# Minibinder variants against ribosomal RNA small subunit methyltransferase E

The target was ribosomal RNA small subunit methyltransferase E from Pseudomonadota.

Target sequence: MRISRIYLPIETPDIDNTINIAGDKAHYIRNVLRLKVGFTLHFFTPNGNQYQAKVGHISKHQVELVDISLTEIQPKNSSLKTTLAQGISSSDRMDYSIQKAAELGCSRIIPFISDFCSQKIPVHKFEKKLNHWQAVAISACEQSGRSSVMEITPIIEFSPLVKEIDNGIYLDPTADHFLYNLPKSLQQAHTFFIGPEGGFSPEELDAFEKANYLGVQLGQRVLRTETVAPVIMGAMHALYGDFKPLVE

Starting binder sequence: SEFAKGKTQEDLEDLKEQVLQKKLEYYEQLRNGDARAASRAGHALIDLEDQVEQVEAYLAAQQ

The two are predicted to dock like this:
Amino acid sequence: MRISRIYLPIETPDIDNTINIAGDKAHYIRNVLRLKVGFTLHFFTPNGNQYQAKVGHISKHQVELVDISLTEIQPKNSSLKTTLAQGISSSDRMDYSIQKAAELGCSRIIPFISDFCSQKIPVHKFEKKLNHWQAVAISACEQSGRSSVMEITPIIEFSPLVKEIDNGIYLDPTADHFLYNLPKSLQQAHTFFIGPEGGFSPEELDAFEKANYLGVQLGQRVLRTETVAPVIMGAMHALYGDFKPLVE
Amino acid sequence: SEFAKGKTQEDLEDLKEQVLQKKLEYYEQLRNGDARAASRAGHALIDLEDQVEQVEAYLAAQQ
């Protein structure tokens, strides 16, 4: 029997007491996972710990977790601290990028608005979009076994973002640098800027240069925007991260 | 809003049930790993939630 694994946004659960779950998570446990009274589940929290619990009382509105204990199962986190600043792309491509970045151990996504964004999201819909992207990230984290949820920041405009991020990296097919020869300071902690489908405008490319960001190339072929995140993550893990042998 | 004009409390409750059913579909597709189906369901859910908010605002303005 496979044990269901869920994220609970409880910083430090009180394991000597029950946890009552309501709302969407209760509907998920009851109707999607179809757990019954006495069934075991695992959960992880923002503190990075994983717990075992049993389903206690179930009502239409709540699910009780009982018999809570810390597990010894320790998912291995990536040693890389990767931020992907992702230009907001079409709905399905944005979701795919987020799902795969989370699966591959990305730490943080910064969704940004730039000149060539394919979605125009009204400000009053920002919260619903962020909730949706967060749900995509959480599900990917639950299924991949990571014990930390990939952060998705509030939506930000391109110019303020470039002013806030030091030493960003962007894709430039004419660049002299490649992922394999990044400066040492960028190998373990980094921020990659990925454009929407339309790429970066000339003004945005100029802003990267003025900010002294590093341009890197990913070969000569044109990649769809949603291909870039998983390629960056895979390459960075192979070169500097946990796709390498642990031997020093 | 034009969508909310003329809606009743019963219409609101029907929309809320549609939201719940779409949430369940969405979470199922996320769990299954079907990214395109989850994306379609998630964006349909956003639209339904926006409709609920519009109807709630309209009905509140009637009182």
């Amino acid at each position: 029997m496979r044990i269901s694994r869920i994220y609970l946004p409880i910083e430090t659960p009180d394991i000597d007491n029950t946890i009552n779950i309501a709302g969407d998570k209760a509907h998920y446990i009851r109707n999607v996972l179809r757990l019954k009274v006495g069934f075991t589940l695992h959960f992880f929290t923002p503190n990075g710990n994983q717990y075992q619990a049993k389903v206690g009382h179930i009502s239409k509105h709540q699910v009780e977790l009982v018999d809570i204990s810390l597990t010894e199962i320790q998912p291995k986190n990536s040693s890389l601290k990767t931020t992907l600043a992702q230009g907001i792309s079409s709905s399905d491509r944005m979701d795919y990028s987020i799902q795969k970045a989370a699966e591959l151990g990305c730490s943080r996504i910064i969704p940004f608005i730039s000149d060539f964004c394919s979605q125009k999201i009204p400000v009053h819909k920002f919260e619903k979009k962020l909730n949706h992207w967060q749900a995509v990230a959480i599900s990917a984290c639950e299924q991949s076994g990571r014990s930390s949820v990939m952060e998705i920041t509030p939506i930000i405009e391109f110019s303020p973002l470039v002013k806030e991020i030091d030493n960003g990296i962007y894709l430039d097919p004419t660049a002299d640098h490649f992922l394999y020869n990044l400066p040492k300071s960028l190998q373990q902690a980094h921020t990659f800027f990925i454009g929407p489908e339309g790429g970066f405008s000339p003004e945005e490319l100029d802003a990267f240069e003025k900010a002294n960001y590093l341009g890197v190339q990913l070969g000569q072929r044109v990649l769809r925007t949603e291909t870039v995140a998983p390629v960056i993550m895979g390459a960075m893990h192979a070169l500097y991260g946990d796709f390498k042998p642990l031997v020093e | 809003s034009e969508f909310a004009k003329g809606k009743t409390q019963e219409d609101l409750e029907d929309l809320k049930e549609q939201v719940l059913q779409k949430k369940l579909e969405y979470y199922e597709q996320l769990r299954n790993g079907d990214a395109r189906a989850a994306s379609r369901a998630g964006h349909a859910l956003i639209d339904l939630e926006d409709q609920v908010e519009q109807v709630e605002a309209y009905l509140a303005a009637q009182q």

Every verdict on binding is a prediction from a modelled interface, with structures and outcomes alike computed rather than measured.

## Glu53Asp

Glu53Asp, in the binder's second helix, was predicted to strengthen binding. Both glutamate and aspartate formed a salt bridge with target Lys128, so the contacts did not explain the gain. The shorter side chain may have given up less freedom on pairing. This variant became the parent.

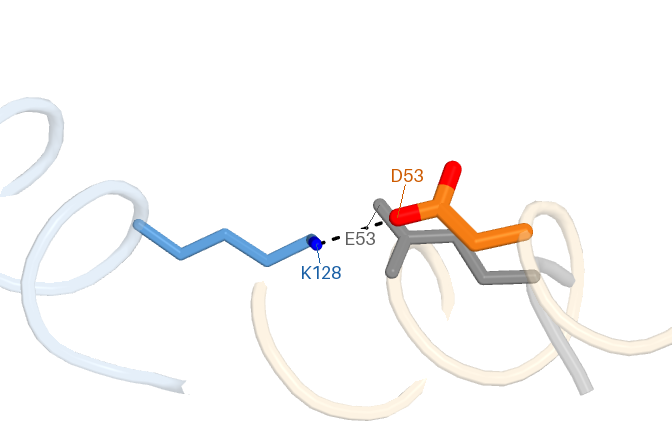
Glu53Asp beside target Lys128, with the old side chain in gray, the new one in orange and the target in blue. Dashes in these pictures mark polar contacts in a single prediction; the discussion ignores those that don't recur across predictions.

## Ala35Ile

Ala35Ile, also in helix 2, was computed to be favorable. Alanine had only grazed target Tyr96 and Gln99, whereas isoleucine packed against both and reached Asp95 and Val136, apparently filling space with its larger hydrophobic side chain. Binder Gly33 and His43 also gained hydrogen bonds to target Gln99 and Ser91, respectively, while binder Ser39 and Ile46 lost some packing. The change was carried forward.

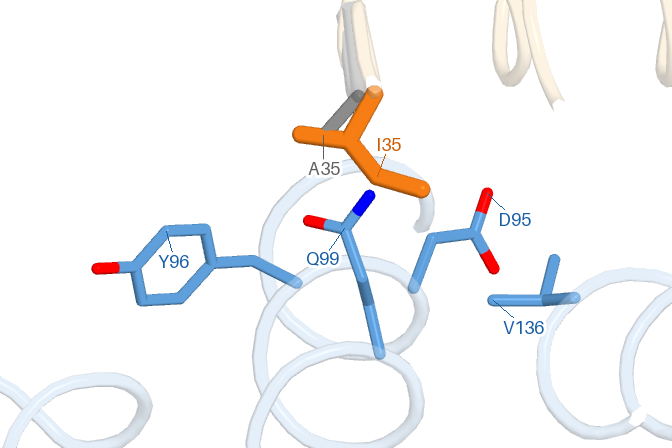
Ala35Ile with target Asp95, Tyr96, Gln99 and Val136.

## Leu30Gln

With Leu30Gln in helix 1, the design was far less likely to bind, by the model. Leucine had rested on target Ala135 and Val136, with a backbone hydrogen bond to Ser139. Glutamine hardly engaged any of them, and binder Tyr26 and Gly33 also lost hydrogen bonding. A polar amide probably suited this nonpolar patch poorly. The parent kept Leu30.

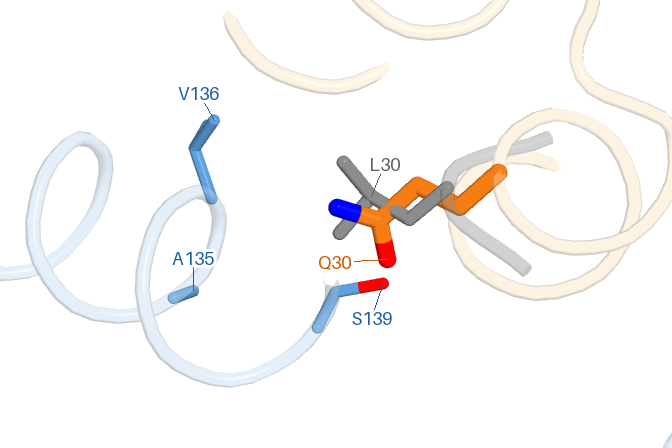
Leu30Gln with target Ala135, Val136 and Ser139.

## Ser39Lys

Ser39Lys, in helix 2, was predicted to be strongly deleterious. Serine had made a hydrogen bond to target Asp95, but the lysine variant could not be placed reliably on the target, leaving its contacts unknown. Although lysine can pair with aspartate, there may have been too little room for it. The change was dropped.

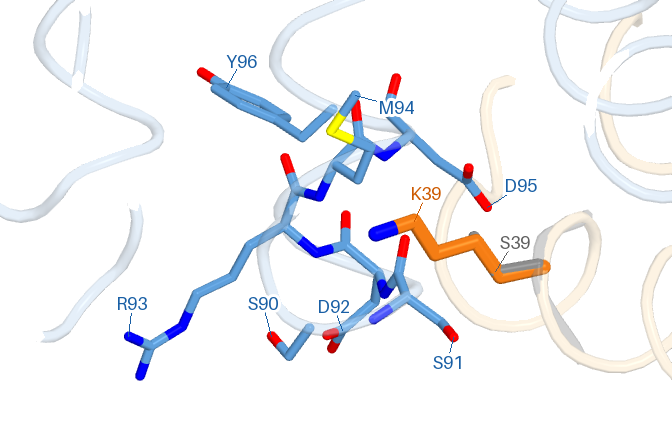
Ser39Lys laid onto the parent's pose, with target Ser90 through Tyr96.

## Ser39Arg

Ser39Arg was predicted to weaken binding greatly. Again the small hydroxyl that had bonded to target Asp95 was removed, and no dependable complex emerged. The two results suggested that long, positive side chains did not fit here, despite the nearby acidic target residues. Ser39 stayed.

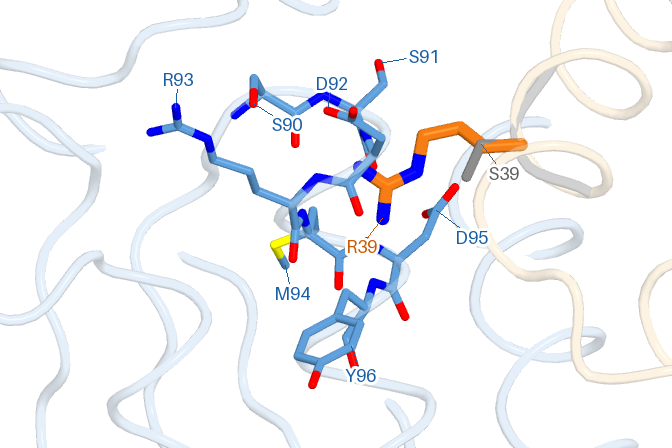
Ser39Arg superimposed on the parent's pose, with target Ser90 through Tyr96.

## Leu30Ala

The helix 1 change Leu30Ala was computed to be unfavorable. Alanine gave up the packing on target Ala135 and Val136 and only brushed Ser139. Binder Tyr26 exchanged its hydrogen bonds with target His132 for one to the backbone of Val136. The penalty was milder than for glutamine, suggesting that lost nonpolar bulk was costly and added polarity more so. Leucine was retained.

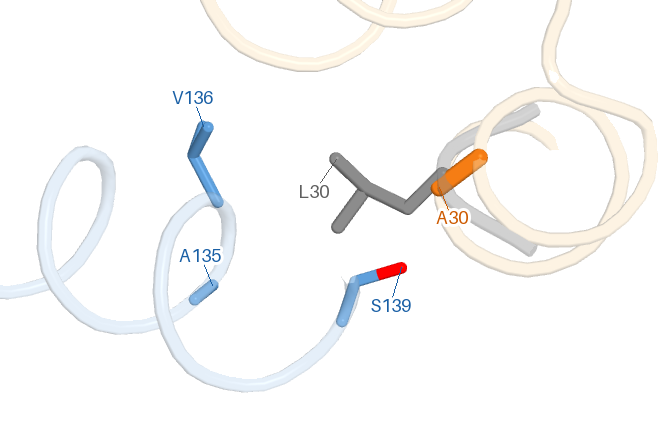
Leu30Ala beside target Ala135, Val136 and Ser139.

## Ile35Val

By the model, Ile35Val made the design much less likely to bind. Valine still lay against target Asp95, Tyr96 and Gln99 but fell short of Val136, and binder Gly33 lost its backbone hydrogen bond to target Gln99. Reach probably mattered, though these small differences did not fully explain so large a penalty. The parent was unchanged.

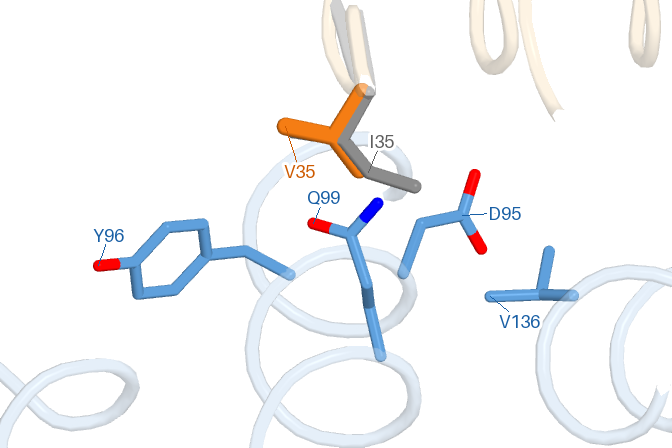
Ile35Val among target Asp95, Tyr96, Gln99 and Val136.

## Gly33Asp

Gly33Asp, in the loop between the binder's helices, was predicted to be neutral. Glycine had hydrogen-bonded to target Gln99 through its backbone, and aspartate bonded to the same residue, perhaps an even trade. New packing of binder Ile46 on target His132 and binder Asp50 on target Lys125 brought no evident benefit. The change was not adopted.

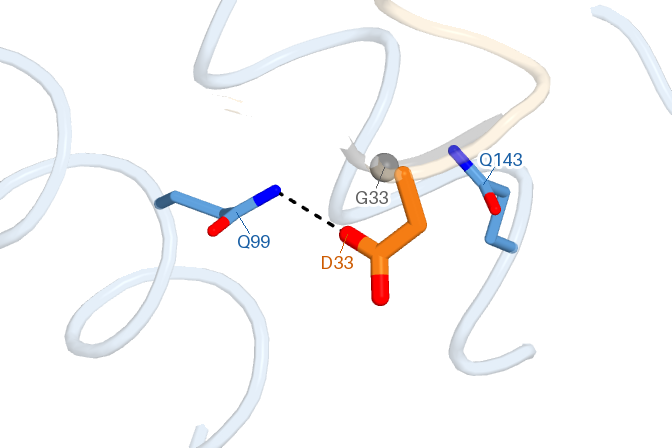
Gly33Asp with target Gln99 and Gln143.

## Ile35His

Ile35His was predicted to weaken binding. Histidine kept the packing on target Tyr96 but lost that on Asp95, Gln99 and Val136. Its flat, polar ring seemingly matched this surface less well than isoleucine, and a salt bridge gained between binder Arg36 and target Asp92 did not compensate. Ile35 remained.

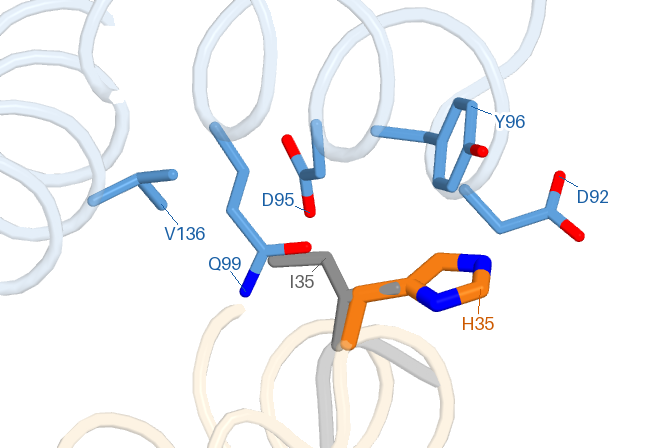
Ile35His with target Asp92, Asp95, Tyr96, Gln99 and Val136.

## Leu20His + Glu28His

Together, the helix 1 changes Leu20His + Glu28His left predicted binding about the same. Binder His20 sat against target His27 as leucine had, while binder His28 only skimmed target Val32, on which glutamate had packed. Both positions may have been tolerant, although opposing effects could not be excluded. Neither change was kept.

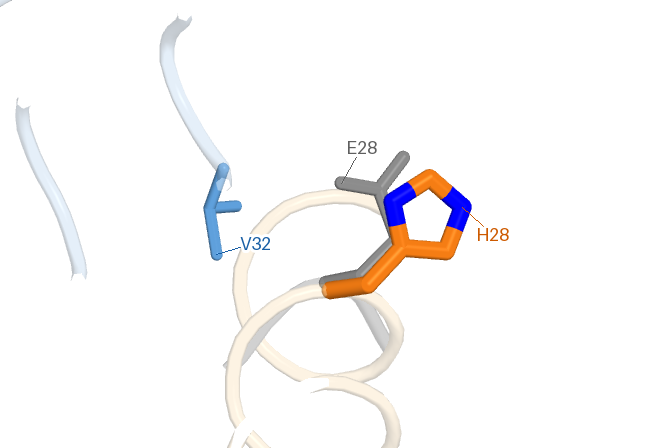
Glu28His beside target Val32.

## His43Tyr

His43Tyr, in helix 2, was computed to be neither favorable nor unfavorable. Histidine had hydrogen-bonded to target Ser91 and Lys129 and packed on Ser91. Tyrosine lay against target Ser91, Lys129 and His132, with hydrogen bonds to Asp95, His132 and the Ser91 backbone. The cost of burying polar groups may have offset this broader contact. The parent kept histidine.

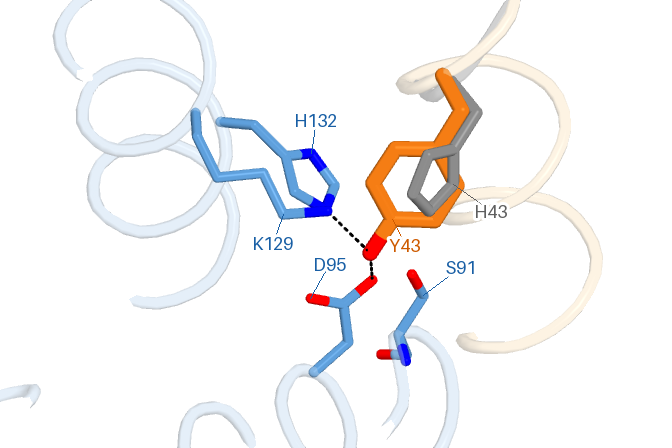
His43Tyr with target Ser91, Asp95, Lys129 and His132.

## Leu20Thr

The Leu20Thr variant was about as likely to bind as the parent, by the model. Leucine had leaned on target His27, whereas threonine made no lasting contact, and binder Leu24 also left His27. Meanwhile, binder Arg31 and Ser39 gained packing on target Val32 and Asp95, respectively. The His27 contacts thus appeared dispensable or easily offset. Leu20 was retained.

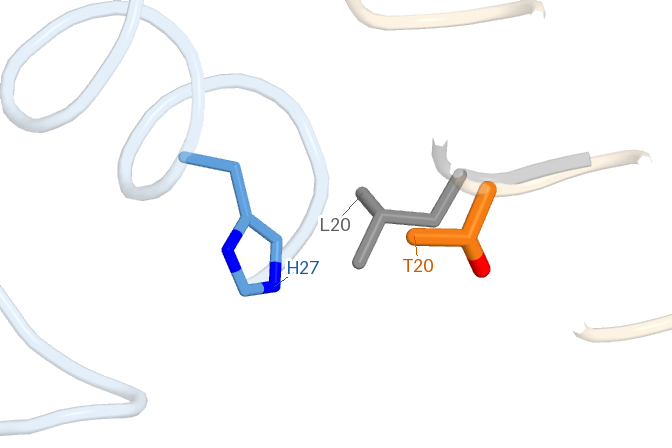
Leu20Thr beside target His27.

## Lys23Arg

Lys23Arg, in helix 1, was predicted to be neutral. Arginine reproduced lysine's packing and salt bridge with target Asp24, consistent with an exchange of one long, positive side chain for another. The change was not carried forward.

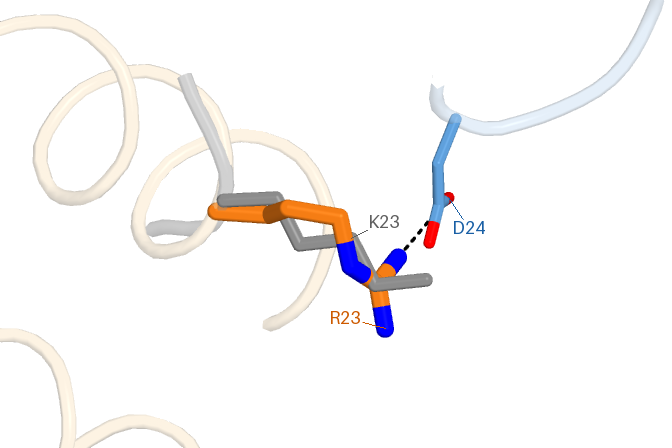
Lys23Arg with target Asp24.

## Ile35Phe

Ile35Phe was computed to be unfavorable. Phenylalanine stayed against target Asp95 and Tyr96 and reached Asp92, but lost isoleucine's contacts with Gln99 and Val136. Binder Gly33 and His43 each lost a hydrogen bond as well. Hydrophobic bulk alone was apparently not enough, and the flat ring probably fitted poorly. The parent kept isoleucine.

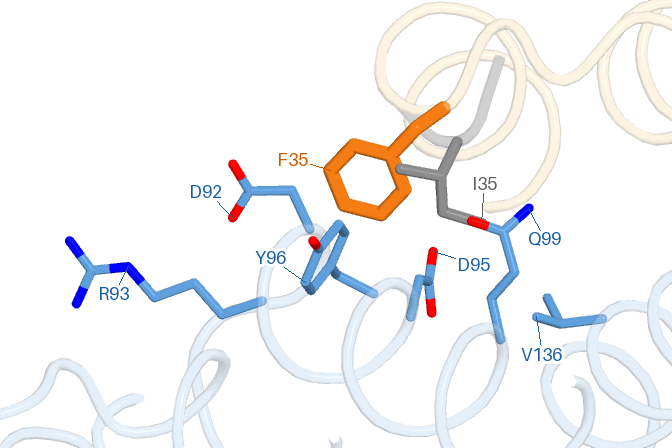
Ile35Phe with target Asp92, Arg93, Asp95, Tyr96, Gln99 and Val136.

## Lys23Asn + His43Glu

Lys23Asn + His43Glu, one change in each helix, was predicted to be beneficial. Asparagine gave up the salt bridge to target Asp24 and scarcely reached it. Glutamate preserved the packing and hydrogen bond with target Ser91 and replaced the hydrogen bond to Lys129 with a salt bridge. Binder Tyr27, Ile46 and Asp50 gained packing, while Gly33 lost its bond to target Gln99.

An acid plausibly suited this lysine-rich part of the target, but neither change was tested alone, so neither could take the credit. Both were kept.

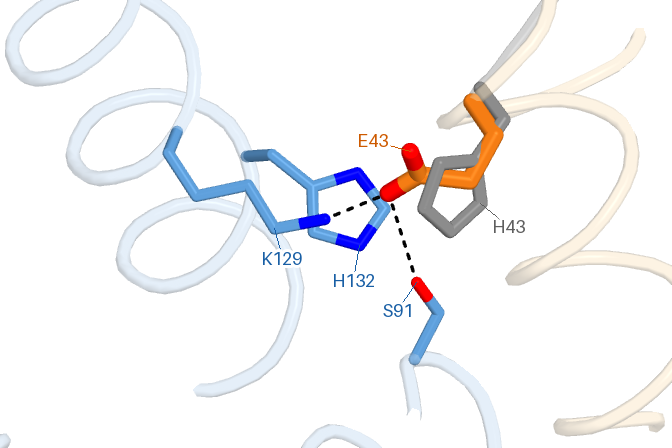
His43Glu with target Ser91, Lys129 and His132.

## Lys23Asn + Ala35Ile + His43Glu + Glu53Asp

The best design overall carried these four changes and was, by the model, far more likely to bind than the starting binder, with a confidently predicted interface.

Final binder sequence: SEFAKGKTQEDLEDLKEQVLQKNLEYYEQLRNGDIRAASRAGEALIDLEDQVDQVEAYLAAQQ

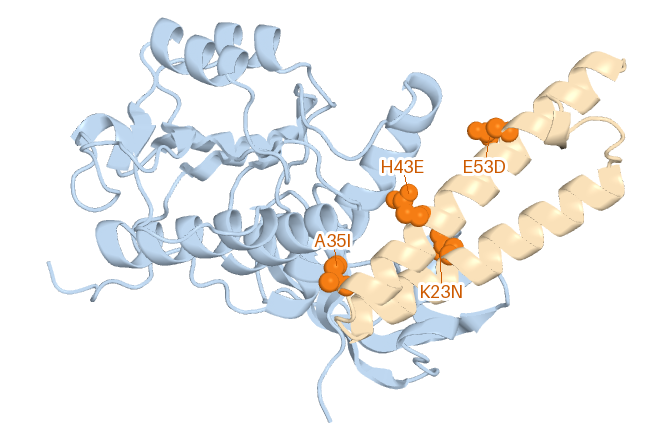
The final complex, with the target in pale blue, the binder in pale orange and the changed side chains as orange spheres.

## What the predictions favored

The predictions favored two branched hydrophobic side chains on the binder: Leu30 against target Ala135 and Val136, and Ile35 against target Asp95, Tyr96 and Gln99. Smaller, polar or aromatic replacements fared worse wherever they were tried at these two positions. Binder position 39 did best with a small serine bonded to target Asp95, and lysine and arginine were residues to avoid there.

Along helix 2, the best design set acids against the target's lysines: binder Glu43, Asp47 and Asp53 paired with target Lys129, Lys125 and Lys128, respectively. Binder Tyr26 and Ile46 lay against target His132, though neither was varied. Binder positions 20, 23, 28 and 33 appeared more tolerant of change.